User: The target is a DUF1934 domain-containing protein from Proteinivorax.

Target sequence: MDSINLIISSSQNNEGERSNIQVDAKGKLYTKSGTDYIVYDEPEGTGLDGTTTTVKVKEGKVTLIRSGMTNMKQIFFPGEKTESIYKTPYGNFLVEVDAQNVEVQKFDNEIKIYLEYNLRVAGESVGHQTLNLTAIKP

Starting binder: SLAFPSESTRRAVLREGLREPAFRLTPEPRMLGDMVGFVESGDARATARALDPRERRIFESLLERVLRRQ

Here is the predicted structure of the unmutated complex.
């Protein structure tokens, strides 16, 4: 299990208006039975304080698992519309993901993940999203 | 009344709130819960009273913006 630095950037294109958010975190990386696992605690100020996030990467599929204060398991696989329940202290909400692109690049000292998807939360369309996650060994 | 906006207005407030920069990466769970609660209850004053001052300003701004668009 390796210590890593994570750079997570997200962008949203909402009818021509773009916004970008970047989050830095420290985490762990390990590989078991051909599956890569990235594990980190969500930083303060992201709204996910007290949540641990696990990102599983296997054969073109990315699974995002949140546990603790919030709980969710969301699958990103191109061409599949998937659903999850976002369980929080304030309620449980349906999250729907329609993934258009899932790209994973692995190098000796880093893994780069790119997700492109449409997001729906509690019945409302949030819009087109991209997420870039880079896990870097120090 | 303006304190009890229509269901379509309440859903538009939720939708706009989900697109605020403060909801980047994933929806902030407390604010999400209060906004969905607003959709269900229809009571803008009770919703505003339950929010802290920063969140209340965001909520009131969203509601005003949605009402202005009609």
């Amino acid at each position: 299990m390796d210590s890593i630095n994570l750079i997570i950037s997200s962008s949203q294109n909402n009818e021509g208006e773009r916004s970008n958010i970047q989050v830095d975190a420290k985490g762990k990386l390990y590989t078991k039975s051909g599956t890569d696992y990235i594990v980190y605690d969500e930083p303060e100020g992201t709204g996910l304080d007290g949540t641990t996030t696990t990102v599983k990467v296997k054969e073109g599929k990315v699974t995002l698992i949140r546990s603790g204060m919030t709980n969710m398991k969301q699958i990103f696989f191109p061409g599949e519309k998937t659903e999850s329940i976002y369980k929080t202290p304030y309620g449980n909400f349906l999250v729907e993901v329609d993934a258009q692109n899932v790209e994973v690049q692995k190098f000796d000292n880093e893994i780069k993940i790119y997700l492109e998807y449409n997001l729906r939360v509690a019945g409302e369309s949030v819009g087109h999203q991209t997420l870039n996650l880079t896990a870097i060994k120090p | 009344s303006l304190a009890f906006p229509s269901e379509s207005t309440r859903r538009a407030v939720l939708r706009e709130g989900l697109r605020e920069p403060a909801f980047r990466l994933t929806p902030e769970p407390r604010m999400l819960g209060d906004m969905v609660g607003f959709v269900e209850s229809g009571d803008a004053r009770a919703t505003a009273r339950a929010l802290d001052p920063r969140e209340r300003r965001i909520f009131e701004s969203l509601l005003e913006r949605v009402l202005r668009r009609q």

Advisor: All structures and effects on binding here are a model's predictions, plausible but unmeasured.

User: What does R24N/P27G/P29A do to the binder?

Advisor: It underperforms the starting design in silico, with no reliable pose. Originally, loop residue R24 touches target I21, P27 packs against target Y86 and V121, and P29, in helix 2, meets target G47, T70, T88 and Y90. Removing two prolines probably costs both rigidity and packing.

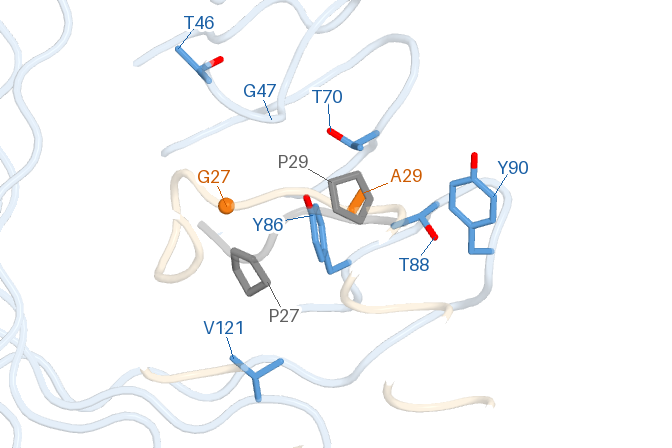
P29A and P27G near target Y86, T88 and Y90, with old side chains gray, new ones orange and the target blue. In every panel, a dashed line is a polar contact in that particular model; the description keeps to bonds found in a majority of the models.

User: What about L18Y/R19Q/G33Y?

Advisor: This step is predicted to be strongly deleterious. In helix 1, L18 lies against target V121 and V126, and R19 against target N14; G33, in helix 2, grazes target Y90 and F93. The variant has no dependable pose, perhaps because the tyrosines crowd these hydrophobic patches.

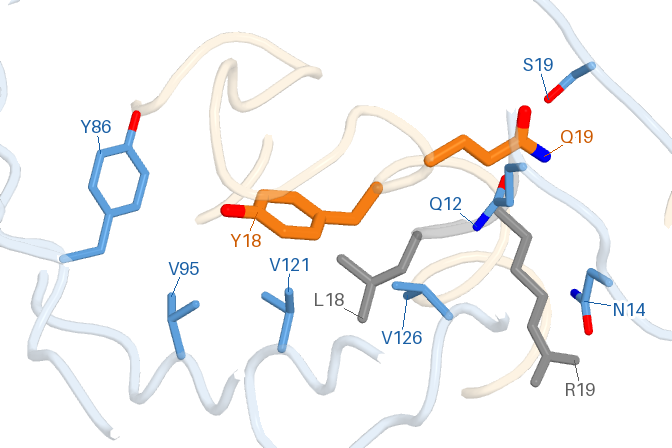
L18Y and R19Q with target N14, V121 and V126.

User: And R24V/L25G/G33A?

Advisor: It is predicted to be neutral, so the starting design remains the incumbent. V24 trades target I21 for the hydrophobic L64 and L131, loop position 25 makes only glancing contacts before and after, and A33 packs against target Y90 and F93. Binder E16 also nears target E17, and that repulsion may offset the added packing.

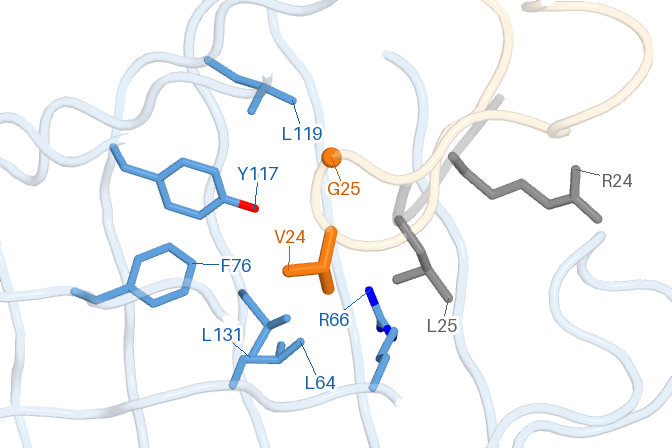
R24V and L25G with target L64, Y117 and L131.

User: How does L25A/P29W/V36L fare?

Advisor: It underperforms in silico and cannot be placed reliably. L25 only brushes target S10 and Y117, so I suspect helix 2 more: tryptophan may not fit P29's site by target T88 and Y90, or leucine may crowd target F93, which V36 touches.

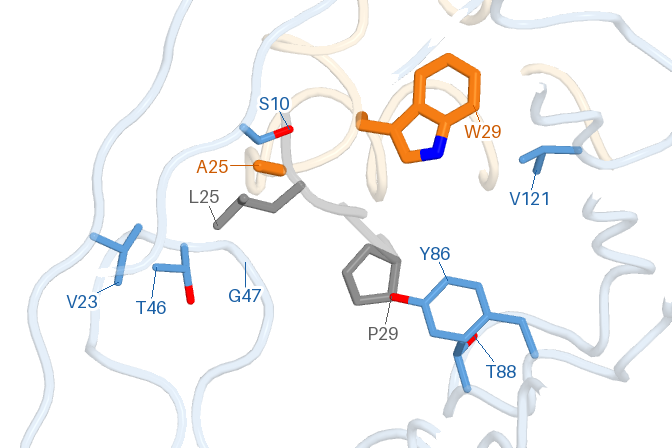
P29W and L25A with target S10, G47 and T88.

User: What happens with F23R/E28D/A50S?

Advisor: This step outperforms the incumbent in silico and replaces it. In the loop, R23 skims target S10 and I21, where F23 has no lasting contact, and the shorter D28 eases off target G47. Position 50, in helix 3, makes no stable contact either way. Binder P21 gains packing on target S19, but such small changes do not clearly explain the result.

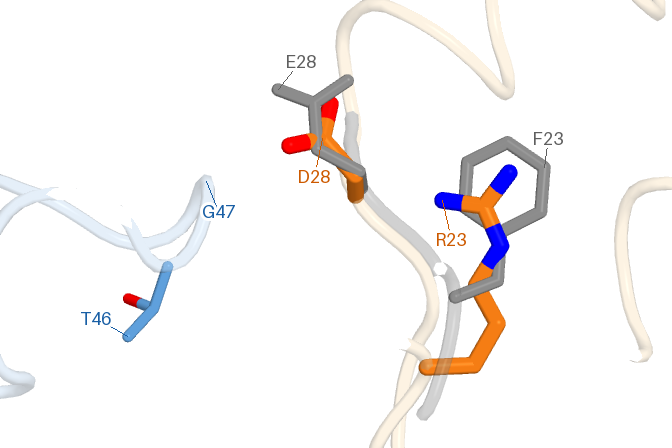
F23R and E28D with target T46 and G47.

User: From there, what does E16A/G33A/R54E do?

Advisor: It is predicted to be highly deleterious, leaving the pose uncertain. E16 in helix 1 and R54 in helix 4 have no consistent target partners, and G33 only grazes target Y90 and F93, so the contacts offer little explanation.

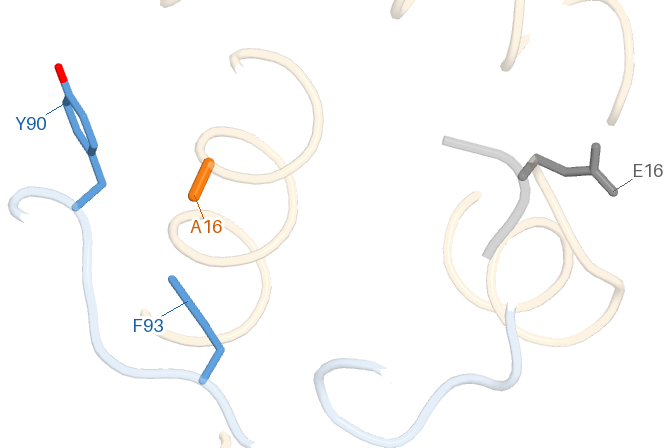
E16A, with target Y90 and F93 drawn.

User: And G33A/P53D/R54E?

Advisor: It too underperforms badly in silico, without a reliable pose. P53, like its neighbour R54, has no stable target contact. Both this step and the previous one include G33A/R54E. Since G33A appears in an earlier neutral step, the charge reversal is a suspect, though neither edit is tested alone.

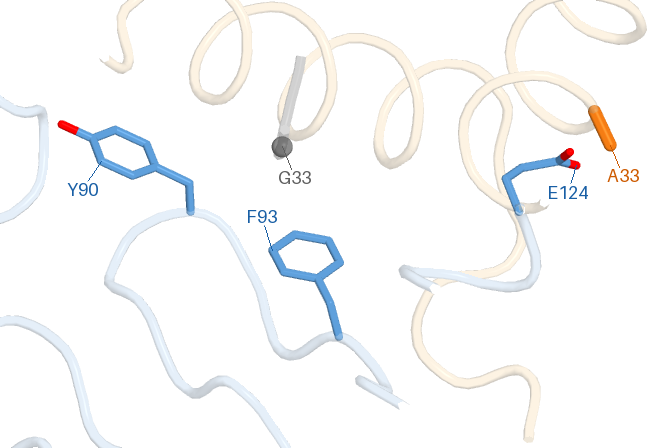
G33A with target Y90, F93 and E124.

User: What about T26A/D28H/P29E?

Advisor: The step is predicted to be strongly deleterious, and its pose is unresolved. Loop residue T26 hydrogen-bonds to target R66 and packs against target M72 and Y86, while D28 brushes target T46 and G47. Alanine lacks threonine's hydroxyl, and glutamate puts a charge in P29's packing site; either could be costly.

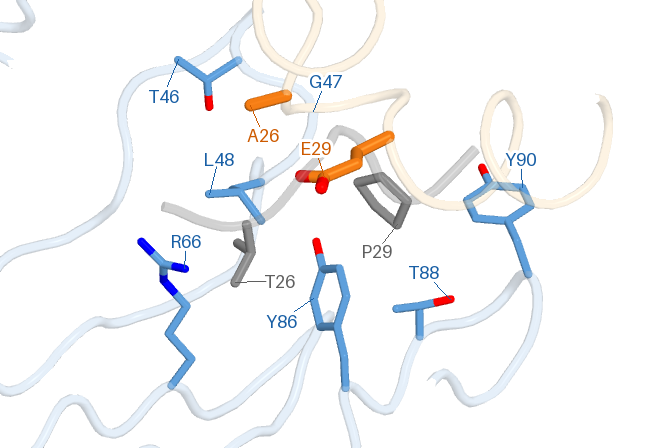
P29E and T26A with target R66, Y86 and Y90.

User: How does R15T/P21N/P29Q compare?

Advisor: It underperforms by a wide margin in silico, with no trustworthy pose. Threonine cannot reproduce the salt bridge from R15, in helix 1, to target E124. The step also removes the prolines touching target S19 and Y90. Every replacement of P29 so far accompanies a loss, but always alongside other edits.

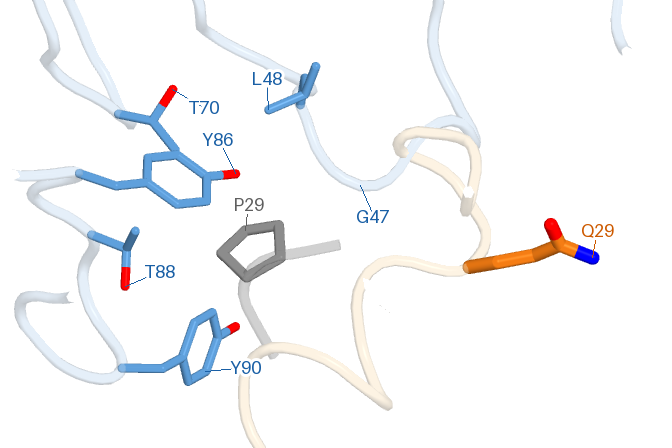
P29Q with target T70, T88 and Y90.

User: What does L14Y/R19S/R24S do?

Advisor: It is predicted to be highly deleterious. Y14, in helix 1, keeps leucine's contact with target E124 and adds a hydrogen bond to the target V121 backbone, and S19 adds one to target N14. However, S24 loses the incumbent's packing on target V23 and salt bridge with target E42, merely brushing target L48 and R66. That loss may outweigh the new bonds, although valine at 24 is tolerated in an earlier background.

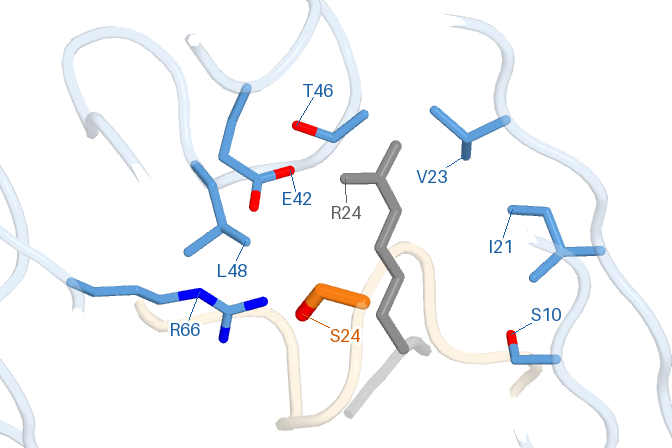
R24S with target V23, E42, L48 and R66.

User: And F4Y/A22S/R23F?

Advisor: This one is predicted to be neutral, and the incumbent stays. Position 4 has no lasting target contact, and loop positions 22 and 23 give up faint ones around target I21. The pose shifts, and L25 loses the incumbent's packing on target L64, F76 and Y117. Evidently neither that packing nor R23 is indispensable in the model.

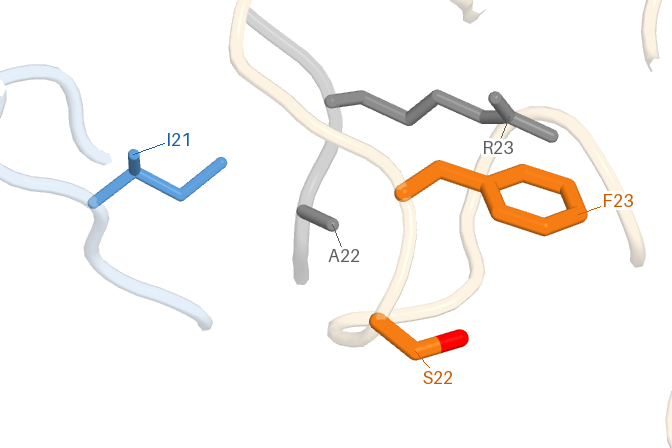
R23F and A22S beside target I21.

User: What about L14M/L25I/P27T?

Advisor: It underperforms severely in silico and has no dependable pose. L14 touches target E124, L25 nestles among target L64, F76, Y117 and L131, and P27's backbone hydrogen-bonds to target Y86. Branched isoleucine may fit differently, and losing proline may loosen the loop that positions this bond.

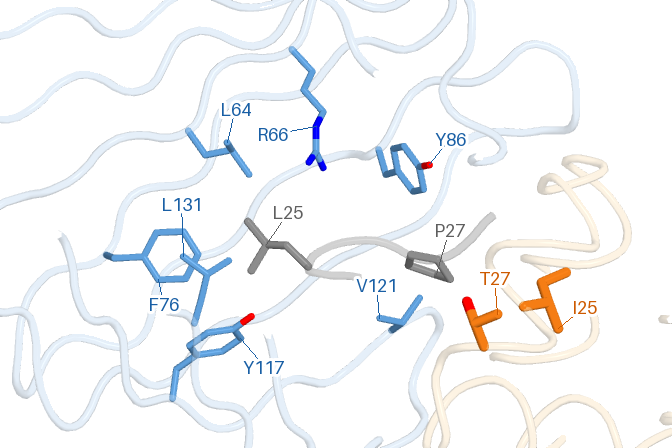
L25I and P27T with target L64, F76, Y86 and Y117.

User: How does R15W/L25K/T26N fare?

Advisor: A large deleterious effect is predicted, and the pose is uncertain. Tryptophan cannot form R15's salt bridge with target E124, lysine brings a charge to L25's hydrophobic site, and asparagine may miss T26's hydrogen bond to target R66. Their shares cannot be separated.

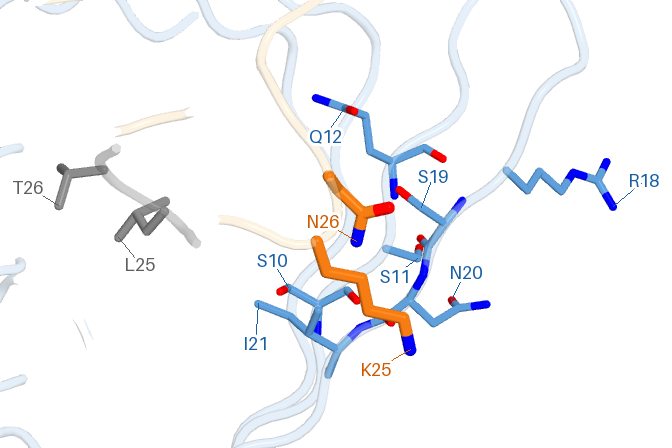
L25K and T26N with target S10, Q12 and I21.

User: What happens with G17F/P21Y/P53D?

Advisor: It strongly outperforms in silico and becomes the incumbent. None of the new side chains contacts the target consistently, and position 21 loses target S19. Elsewhere, binder R19 and A22 gain backbone hydrogen bonds with target Q12 and Q129, respectively, and L18 reaches target E124. Meanwhile P27 and L32 lose target V121, and P29 loses target G47. Replacing glycine and proline in helix 1 may reshape its junction with the loop, but no single edit can be credited.

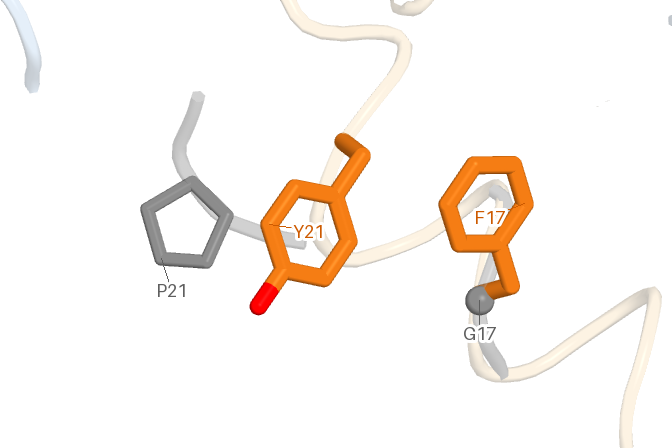
P21Y and G17F, with no target residue near enough to draw.

User: From there, what about L18M/T26F/L32V?

Advisor: This step is predicted to be strongly deleterious, with no reliable pose. Phenylalanine adds bulk and cannot make T26's hydrogen bond to target R66. Valine may fall short of target Y86 and F93, which L32 reaches from helix 2, and flexible methionine may fit target V121 and V126 less snugly than L18.

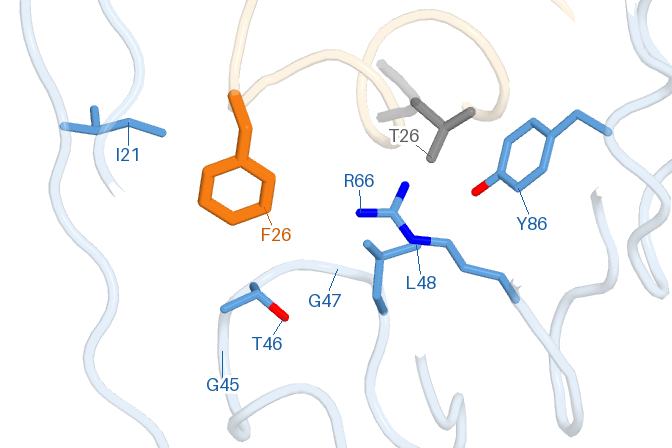
T26F with target L48, R66 and Y86.

User: And R11I/L14M/E20D?

Advisor: It underperforms heavily in silico, and its pose is unresolved. In helix 1, R11 forms a salt bridge with target E124, L14 packs against that same residue, and E20 only skims target Q12. Losing the charge pair is a plausible cause, though L14M also appears in an earlier losing step.

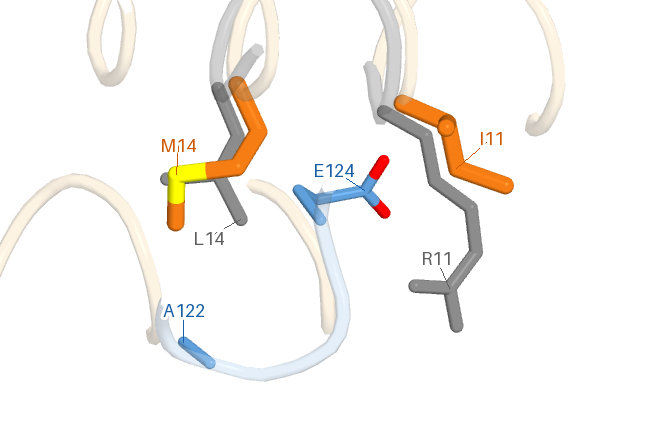
L14M and R11I with target A122 and E124.

User: Which design is best overall, and what does this target want?

Advisor: The best carries G17F/P21Y/F23R/E28D/A50S/P53D. It far outperforms the start in silico, with a confidently predicted interface.

Final binder: SLAFPSESTRRAVLREFLREYARRLTPDPRMLGDMVGFVESGDARATARSLDDRERRIFESLLERVLRRQ

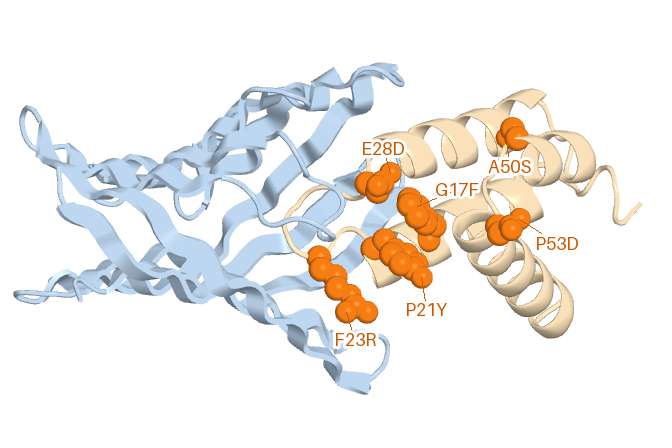
The final complex, with the target pale blue, the binder pale orange and the changed side chains as orange spheres.

The predictions favor arginines at binder positions 11 and 15 to pair with target E124, L14 packed beside them, and L18 against target V121 and V126. Binder R19 and A22 add backbone hydrogen bonds with target Q12 and Q129.

In the loop, they favor a long, positive R24 reaching target Y40 and E42, a hydrophobic L25 among target L64, F76 and Y117, and a small, hydroxyl-bearing T26 for target R66. Proline suits both position 27, at target Y86, and position 29, at target T88 and Y90. Aliphatic L32 and V36 cover target F93.

They argue against removing those arginines or prolines, enlarging 26 or 33 to an aromatic, placing charges at 25 or 29, and reversing the charge at 54. Because every step combines edits, these preferences remain inferences.